The binder covered a mostly hydrophobic face of the β-sheet of a DUF861 domain-containing protein from Glutamicibacter, together with a short helix and loop near that protein's N-terminus. It reached this surface with its first and third helices. All structures and changes in binding described here were computed, and none was measured at the bench.

Target sequence: MTGFSSQPTSDELLELPITHHPINTAQRIEGQVPATTGFQQLSNLGEAEIGIWEMSPGAMQDIEADEYFAVLRGRGQLQILAEDGTVAQDFTLAAGTSLRLTAGMRTRWTVAETLRKIYFTL

Starting binder sequence: DKEEEEERFKVYAQIALLAIRFLEKLDDDEDDEEIEFYRNKFIELKEQGDVEAMKELVDELFEYYEEQQ

This is the structural model for those sequences.
């Protein structure tokens, strides 16, 4: 049992404490402050996962899975990289921002104020 | 205050919208009456701007997710 055994309320989505850990070496961006991240799985629907993810101020790069997310609080920037490493898309992240990520997207996250998102992944 | 309430509404609305769209993605039946009910309720609440009602819709959607397991 991973900490919740009951259905979360909307208030719990915003208030649930999330334990952070350092990002791994592959996620670090040279010359930038490394973030910490954490998540809590809240529910499943078959193979789909619903959860909360949080990132502290700092930077991180990642290779994404299929997911939909909405930002619950915080501020930052999300960049999607083209195959040649240039920025293909650039999004401002703030409460209410909602995006879809597809598997294989290369991303850079830069957070200025601790960012919390709800995610829905397959 | 009014700006804080507007932000809460926006957040709850986005959670509800994503939850509904995710249900649509997982459902093989486009004519699913429960999903249509949630779509229509979301549209109504979006027009009204009622933050507490939108928050309740989020709770209802998560309860529906639980029941689908």

The first mutant combined two binder edits, Phe22Ile and Glu66Leu. Phe22, on the first helix, had rested against the target's Ala48, Tyr68, Phe120, Thr121 and Leu122, while Glu66, on the third, had only grazed the target's Gln7. Predicted binding was about unchanged, and the starting design remained the running best. Ile22 kept only Tyr68 and Phe120, Leu66 settled against Gln7, and the binder's Tyr65 lost touch with Phe120. Either both edits were mild, or a small loss at one site offset a small gain at the other.

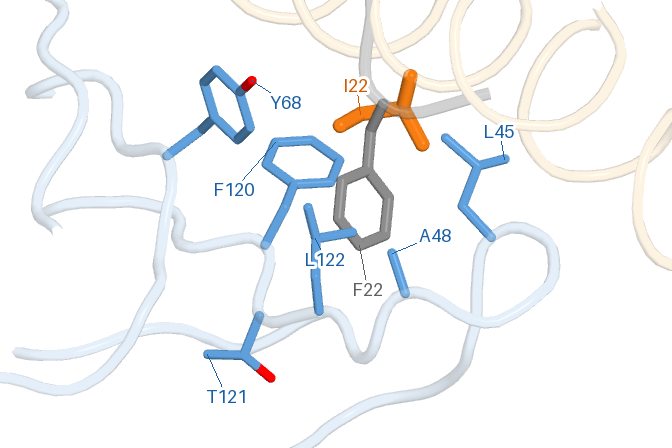
Phe22Ile beside the target's Tyr68, Phe120 and Leu122, with the old side chain in gray, the new one in orange and target residues in blue. In every panel, a dashed line is a polar contact in that particular model; the text goes by what most predictions agree on, which may be fewer bonds.

Ile15Gly removed a first-helix side chain that had nestled among the target's Leu13, Leu72 and Ile118. The predicted effect was negative, and the edit was dropped. The mutant could not be placed on the target with confidence. Glycine probably left this hydrophobic hollow empty, and it may also have loosened the helix.

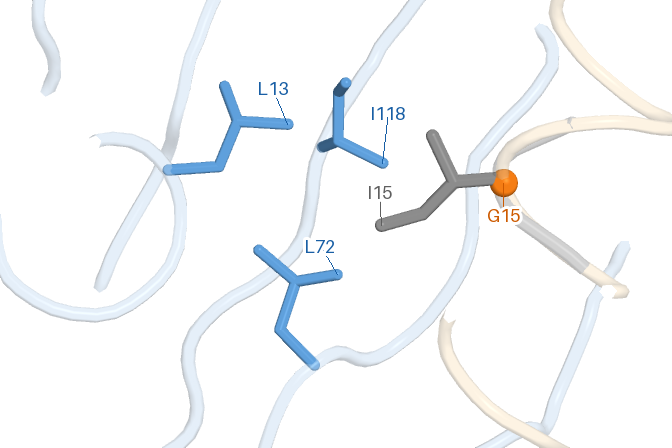
Ile15Gly, laid onto the earlier design's pose, with the target's Leu13, Leu72 and Ile118.

Leu26Met and Phe62Asp were made together. The binder's Leu26 had touched the target's Leu45, and its Phe62 had lain against the target's Leu13, Ile50 and Ile118. This mutant was predicted to bind more weakly and was set aside. No reliable pose emerged. Putting a carboxylate among nonpolar side chains seemed the likelier cost, although neither edit was tested alone.

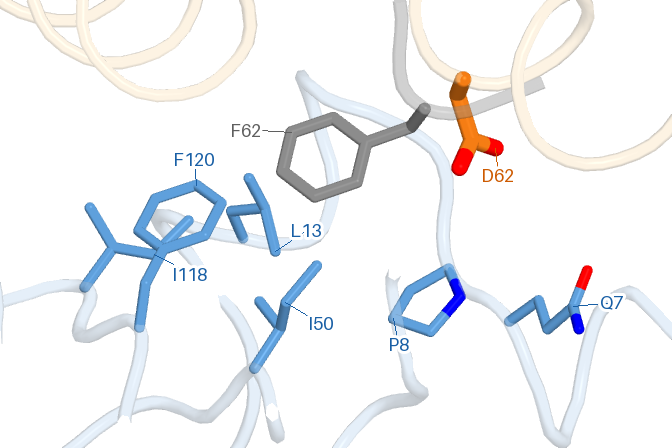
Phe62Asp with the target's Leu13, Ile50 and Ile118.

Val11Trp replaced a first-helix residue that had sat against the target's Leu72 and Ala95. Its predicted effect was negative, so valine stayed. The position of the mutant on the target was uncertain, but a plausible reading was that the large indole ring did not fit a space suited to valine.

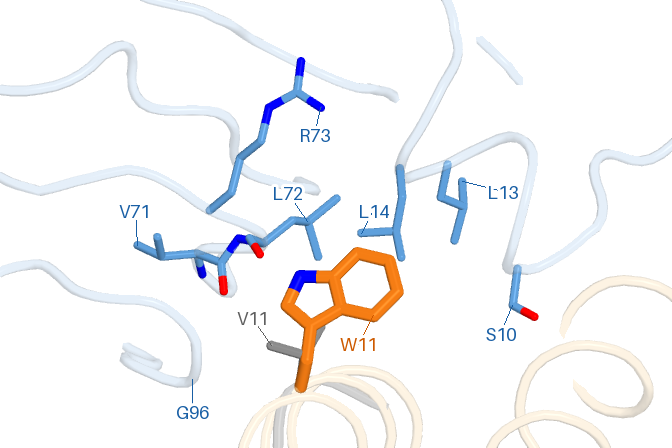
Val11Trp, overlaid on the earlier design's pose, near the target's Leu13, Leu14 and Leu72.

The next mutant paired Leu18Ser with Tyr65Leu. The binder's Leu18 had covered the target's Tyr68, Phe69, Ala70 and Phe120, and its Tyr65 had leaned on the target's Leu45, Ile50 and Phe120. The pair was predicted to bind much more tightly, and this mutant became the running best. Ser18 retained Phe120 and Leu65 retained Ile50. Elsewhere in the binder, Arg21 gained the target's Tyr68 and Phe22 gained Leu45 and Ile50, while Gln69 lost its hydrogen bond to the backbone of the target's Asn44. Smaller side chains may have let the helices sit better on the sheet, but the gain could not be assigned to either edit alone.

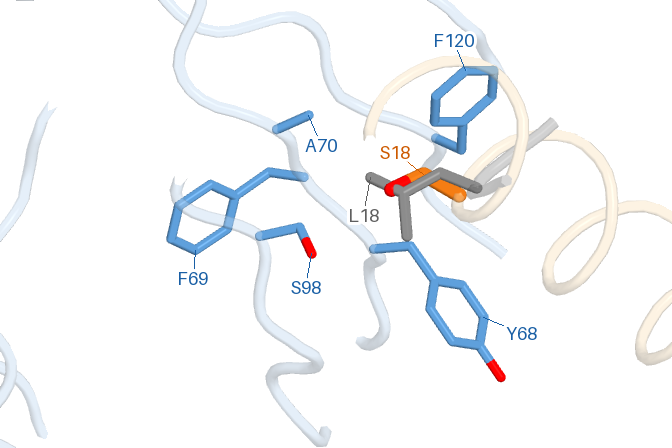
Leu18Ser with the target's Tyr68, Phe69, Ala70, Ser98 and Phe120.

Gln69Phe changed the binder's C-terminal residue, which in the running best had hydrogen-bonded to the target's Ser43 and touched Leu45. The predicted effect was strongly negative, and glutamine was kept. The prediction gave no trustworthy arrangement of the complex. A phenyl ring could not have made the amide's hydrogen bonds, though that alone hardly accounted for so large a loss at a chain end.

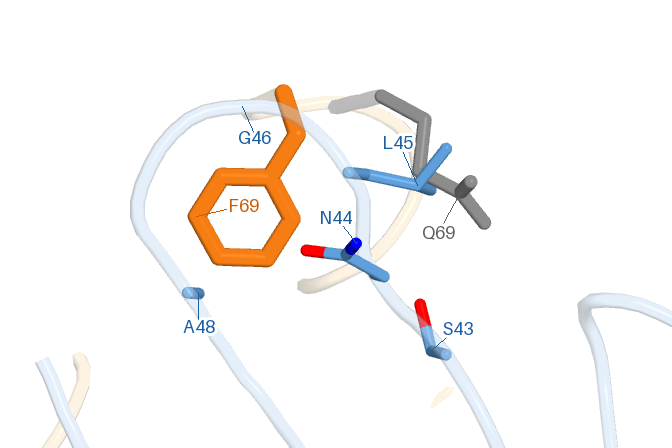
Gln69Phe next to the target's Ser43, Asn44 and Leu45.

Phe22Tyr added a hydroxyl to a binder ring that by then lay among the target's Leu45, Ala48, Ile50, Phe120 and Leu122. The mutant was predicted to bind far more weakly and was discarded. It had no dependable pose. Since nonpolar isoleucine had been tolerated here in an earlier pair, the likely trouble was the added length and polarity, with a hydroxyl pushed into a site that offered it no partner.

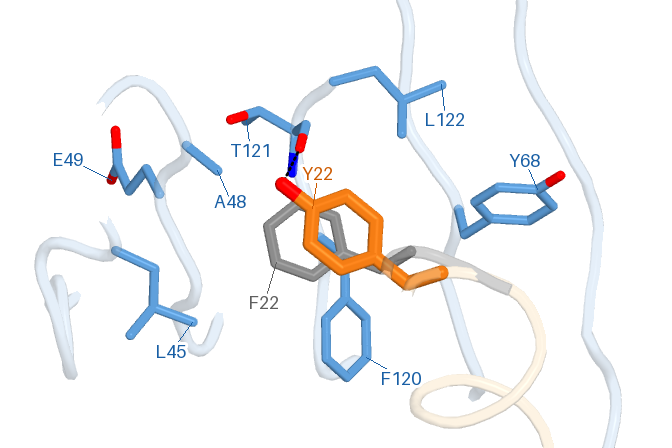
Phe22Tyr among the target's Leu45, Ala48, Phe120 and Leu122.

Gln14Gly removed a first-helix side chain that had lain against the target's Gly96 and Ser98 and hydrogen-bonded to the latter. The predicted effect was positive, and the edit joined the running best. Gly14 only brushed the target's Ala70, Gly96 and Ser98, but the binder's Ser18 now formed hydrogen bonds to Ser98 and to the backbone of the target's Phe69. The binder's Phe22 traded Ile50 for Tyr68, and its Lys10 eased away from Gly96. Clearing the glutamine probably let the helix approach the sheet and freed Ser98 to pair with Ser18, outweighing glycine's usual cost in a helix.

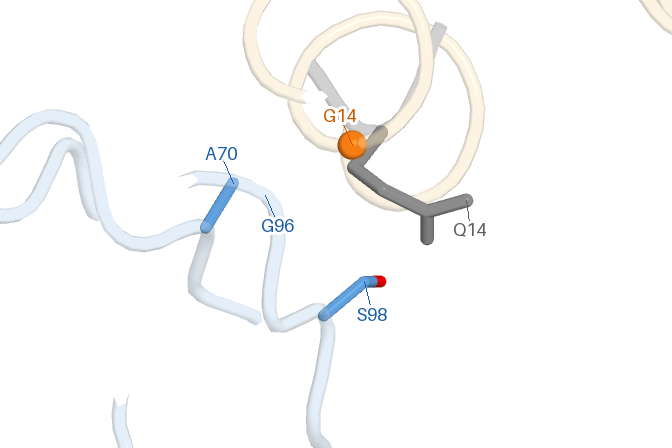
Gln14Gly opposite the target's Ala70, Gly96 and Ser98.

Leu65Phe put a ring at a third-helix position where leucine had been touching the target's Ile50 and Phe120. The predicted effect was neutral, and the running best stood. Phe65 kept both partners and also reached the target's Leu45. The site appeared to accept either hydrophobic side chain without rewarding the extra contact.

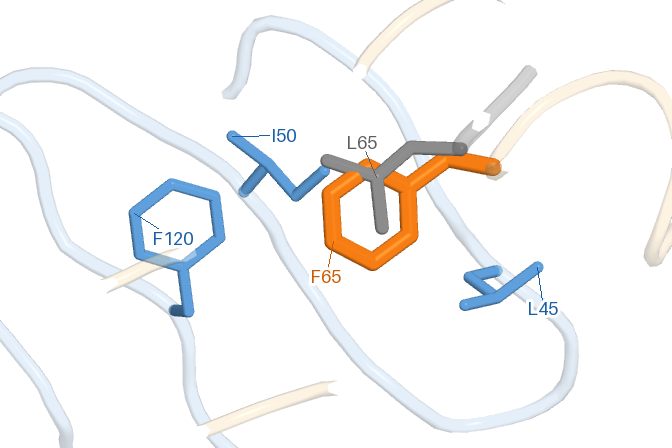
Leu65Phe with the target's Leu45, Ile50 and Phe120.

In Ile15Phe, the binder residue replaced had been in contact with the target's Leu72 and Ile118. This mutant was predicted to bind more weakly, so isoleucine was retained. Phe15 touched the target's Leu13, Ile118 and Phe120 but no longer Leu72. The binder's Tyr12 and Val58 both lost the target's Ser10, and its Phe62 lost Ile118. The ring seemed to nudge its neighbors off the surface. Taken with the glycine result, this suggested a hollow sized for a medium aliphatic side chain.

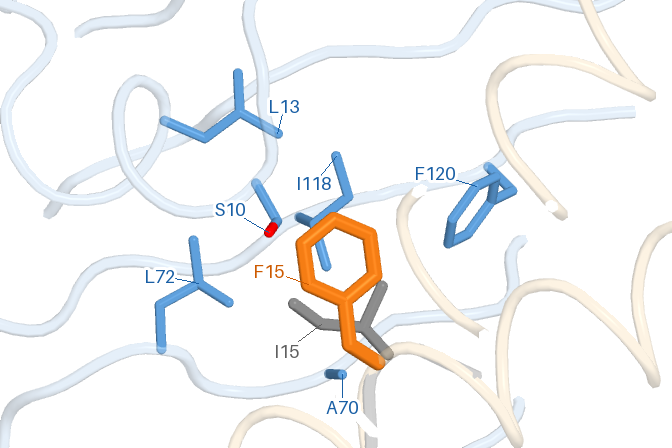
Ile15Phe amid the target's Leu13, Leu72, Ile118 and Phe120.

Glu66Ala shortened a binder side chain that had made only glancing contact with the target's Gln7. Predicted binding held level, and the edit was not carried forward. Ala66 touched the target's Leu45 instead. As leucine had also been accepted here in a pair, the position probably contributed little.

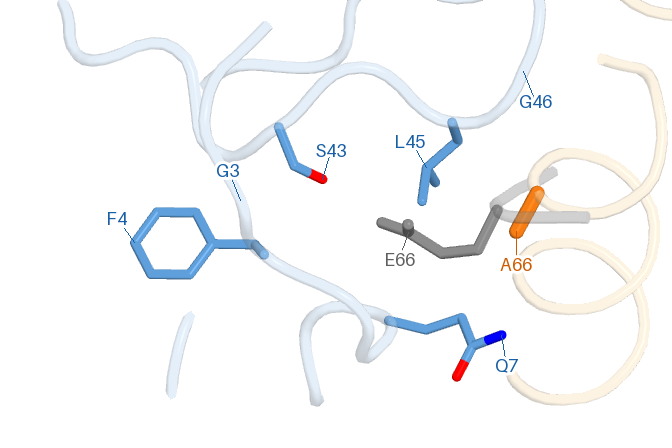
Glu66Ala near the target's Gln7, Ser43 and Leu45.

Glu63Asp altered a third-helix residue that had no lasting contact with the target in the running best. The predicted effect was negligible, and glutamate stayed. Asp63 found no steady partner either, as might be expected when the same charge was simply held on a shorter arm.

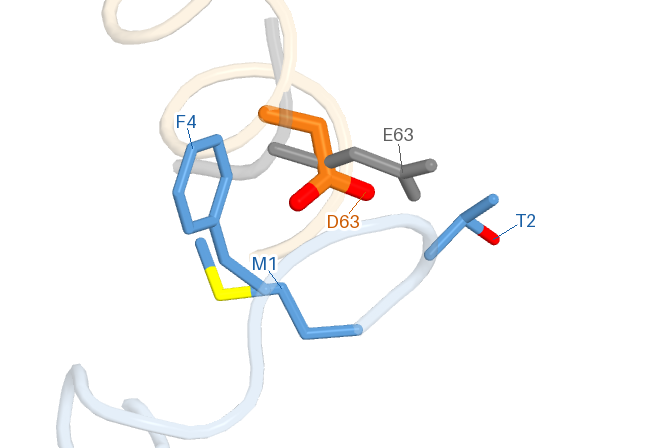
Glu63Asp with the target's Met1, Thr2 and Phe4.

Ala19Phe enlarged a first-helix residue that had touched the target's Phe120. The mutant was predicted to bind more tightly and took over as the running best. Phe19 met both Phe120 and Ile50 of the target. Around it, the binder's Ile15 gained Leu13, Leu26 gained Ala48, and Phe22 exchanged Tyr68 for Ile50. The binder's Tyr12 lost a hydrogen bond to the target's Asp11, and its Phe62 lost Ile118. The ring most likely filled hydrophobic space that alanine had left open.

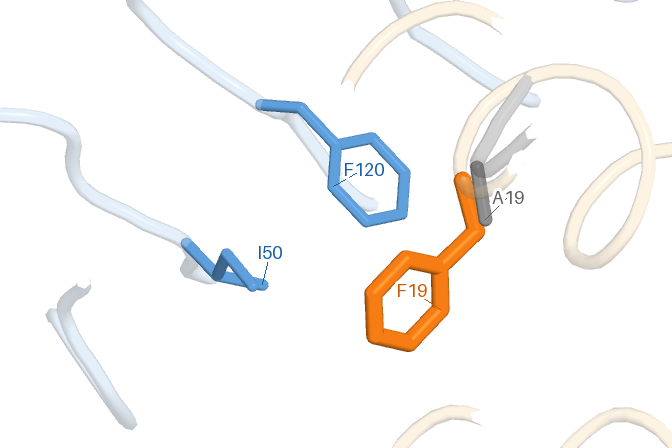
Ala19Phe with the target's Ile50 and Phe120.

Val11Phe and Lys55Tyr came as a pair. The binder's Val11 had still been resting on the target's Leu72 and Ala95, and Lys55, on the third helix, had formed a salt bridge with the target's Asp11. The predicted effect was negative, and neither edit was kept. Phe11 touched the target's Ser10, Leu14 and Leu72, while Tyr55 merely skimmed Thr9. The binder's Leu65 gained Ile50, but its Glu7 lost Ala95 and its Ile15 lost Leu13 and Ile118. Crowding at position 11 would have matched the tryptophan result, yet the missing salt bridge could have mattered as well.

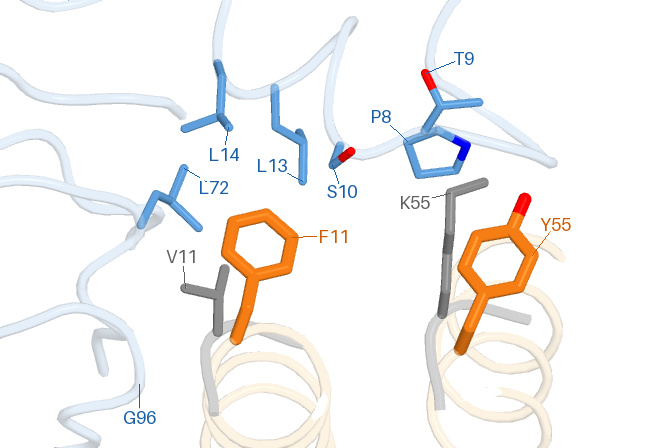
Val11Phe and Lys55Tyr with the target's Thr9, Ser10, Leu14 and Leu72.

Lys10Leu swapped out a first-helix residue that had been only in faint contact with the target's Ala95 and Gly96. There was no appreciable predicted effect, and the running best was unchanged. Leu10 stayed just as distant, and the binder's Leu65 lost the target's Gln7. Position 10 seemed too peripheral for a hydrophobic side chain to bury much surface.

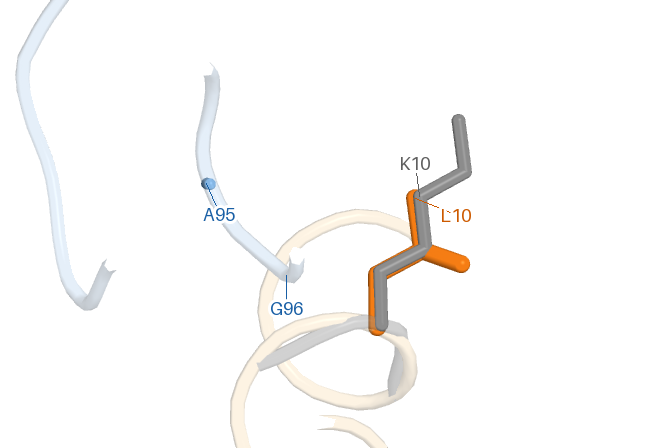
Lys10Leu beside the target's Ala95 and Gly96.

Another mutant joined Lys10Arg to Leu65Phe. The binder's Lys10 had skirted the target's Ala95 and Gly96, and its Leu65 had by then been lying on the target's Gln7 and Leu45. It was predicted to bind about as tightly as the running best and was not adopted. Arg10 remained at the fringe, while Phe65 spread over the target's Ser43, Asn44, Leu45 and Ile50. The binder's Glu66 moved a hydrogen bond from Ser6 to Ser43 and its Gln68 gained Leu45, but its Ile15 lost Leu13 and its Lys25 lost the target's Tyr68. The contacts appeared to be redistributed without net benefit, in line with the single edits at both positions.

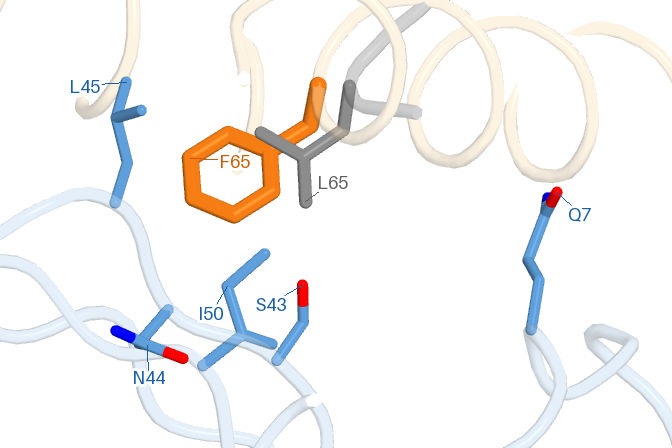
Leu65Phe with the target's Gln7, Ser43, Asn44, Leu45 and Ile50.

The best design overall carried Gln14Gly, Leu18Ser, Ala19Phe and Tyr65Leu. It was predicted to bind much more tightly than the starting design, and its interface was modelled with confidence.

Final binder sequence: DKEEEEERFKVYAGIALSFIRFLEKLDDDEDDEEIEFYRNKFIELKEQGDVEAMKELVDELFEYLEEQQ

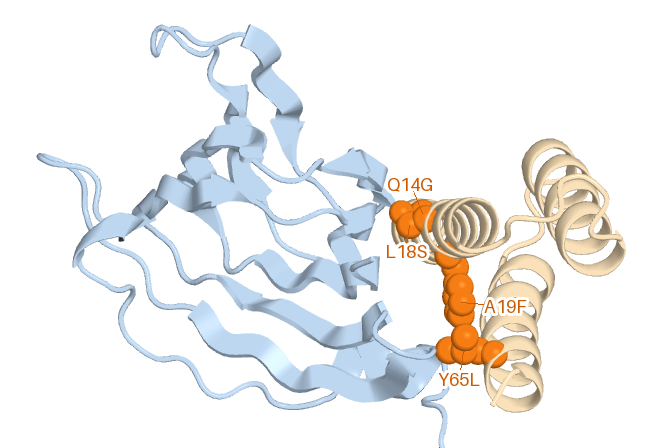
The whole final complex, with the target in pale blue, the binder in pale orange and the side chains that differ from the start as orange spheres.

The predictions favored a binder whose first helix matched the contours of the target's sheet. That meant a compact valine at binder position 11 against the target's Leu72 and Ala95, and isoleucine at 15 among Leu13, Leu72 and Ile118. Phenylalanines at 19 and 22 covered the patch around the target's Ile50 and Phe120. Opposite the target's Ala70 and Ser98, small residues were preferred: glycine at 14 and serine at 18, the latter hydrogen-bonding to Ser98 and the Phe69 backbone, though it was introduced only as part of a pair.

Along the binder's third helix, the predictions favored keeping Phe62 against the target's Leu13, leucine or phenylalanine at 65, and a terminal Gln69 able to hydrogen-bond near the target's Ser43 and Asn44. The binder's Lys55 paired with the target's Asp11 and its Asp59 with Ser10, but neither was tested alone. Binder positions 10, 63 and 66 tolerated the changes tried. The predictions argued against aromatic rings at 11, 15 and 69, glycine at 15, a hydroxyl on the ring at 22 and, less certainly, a charge at 62.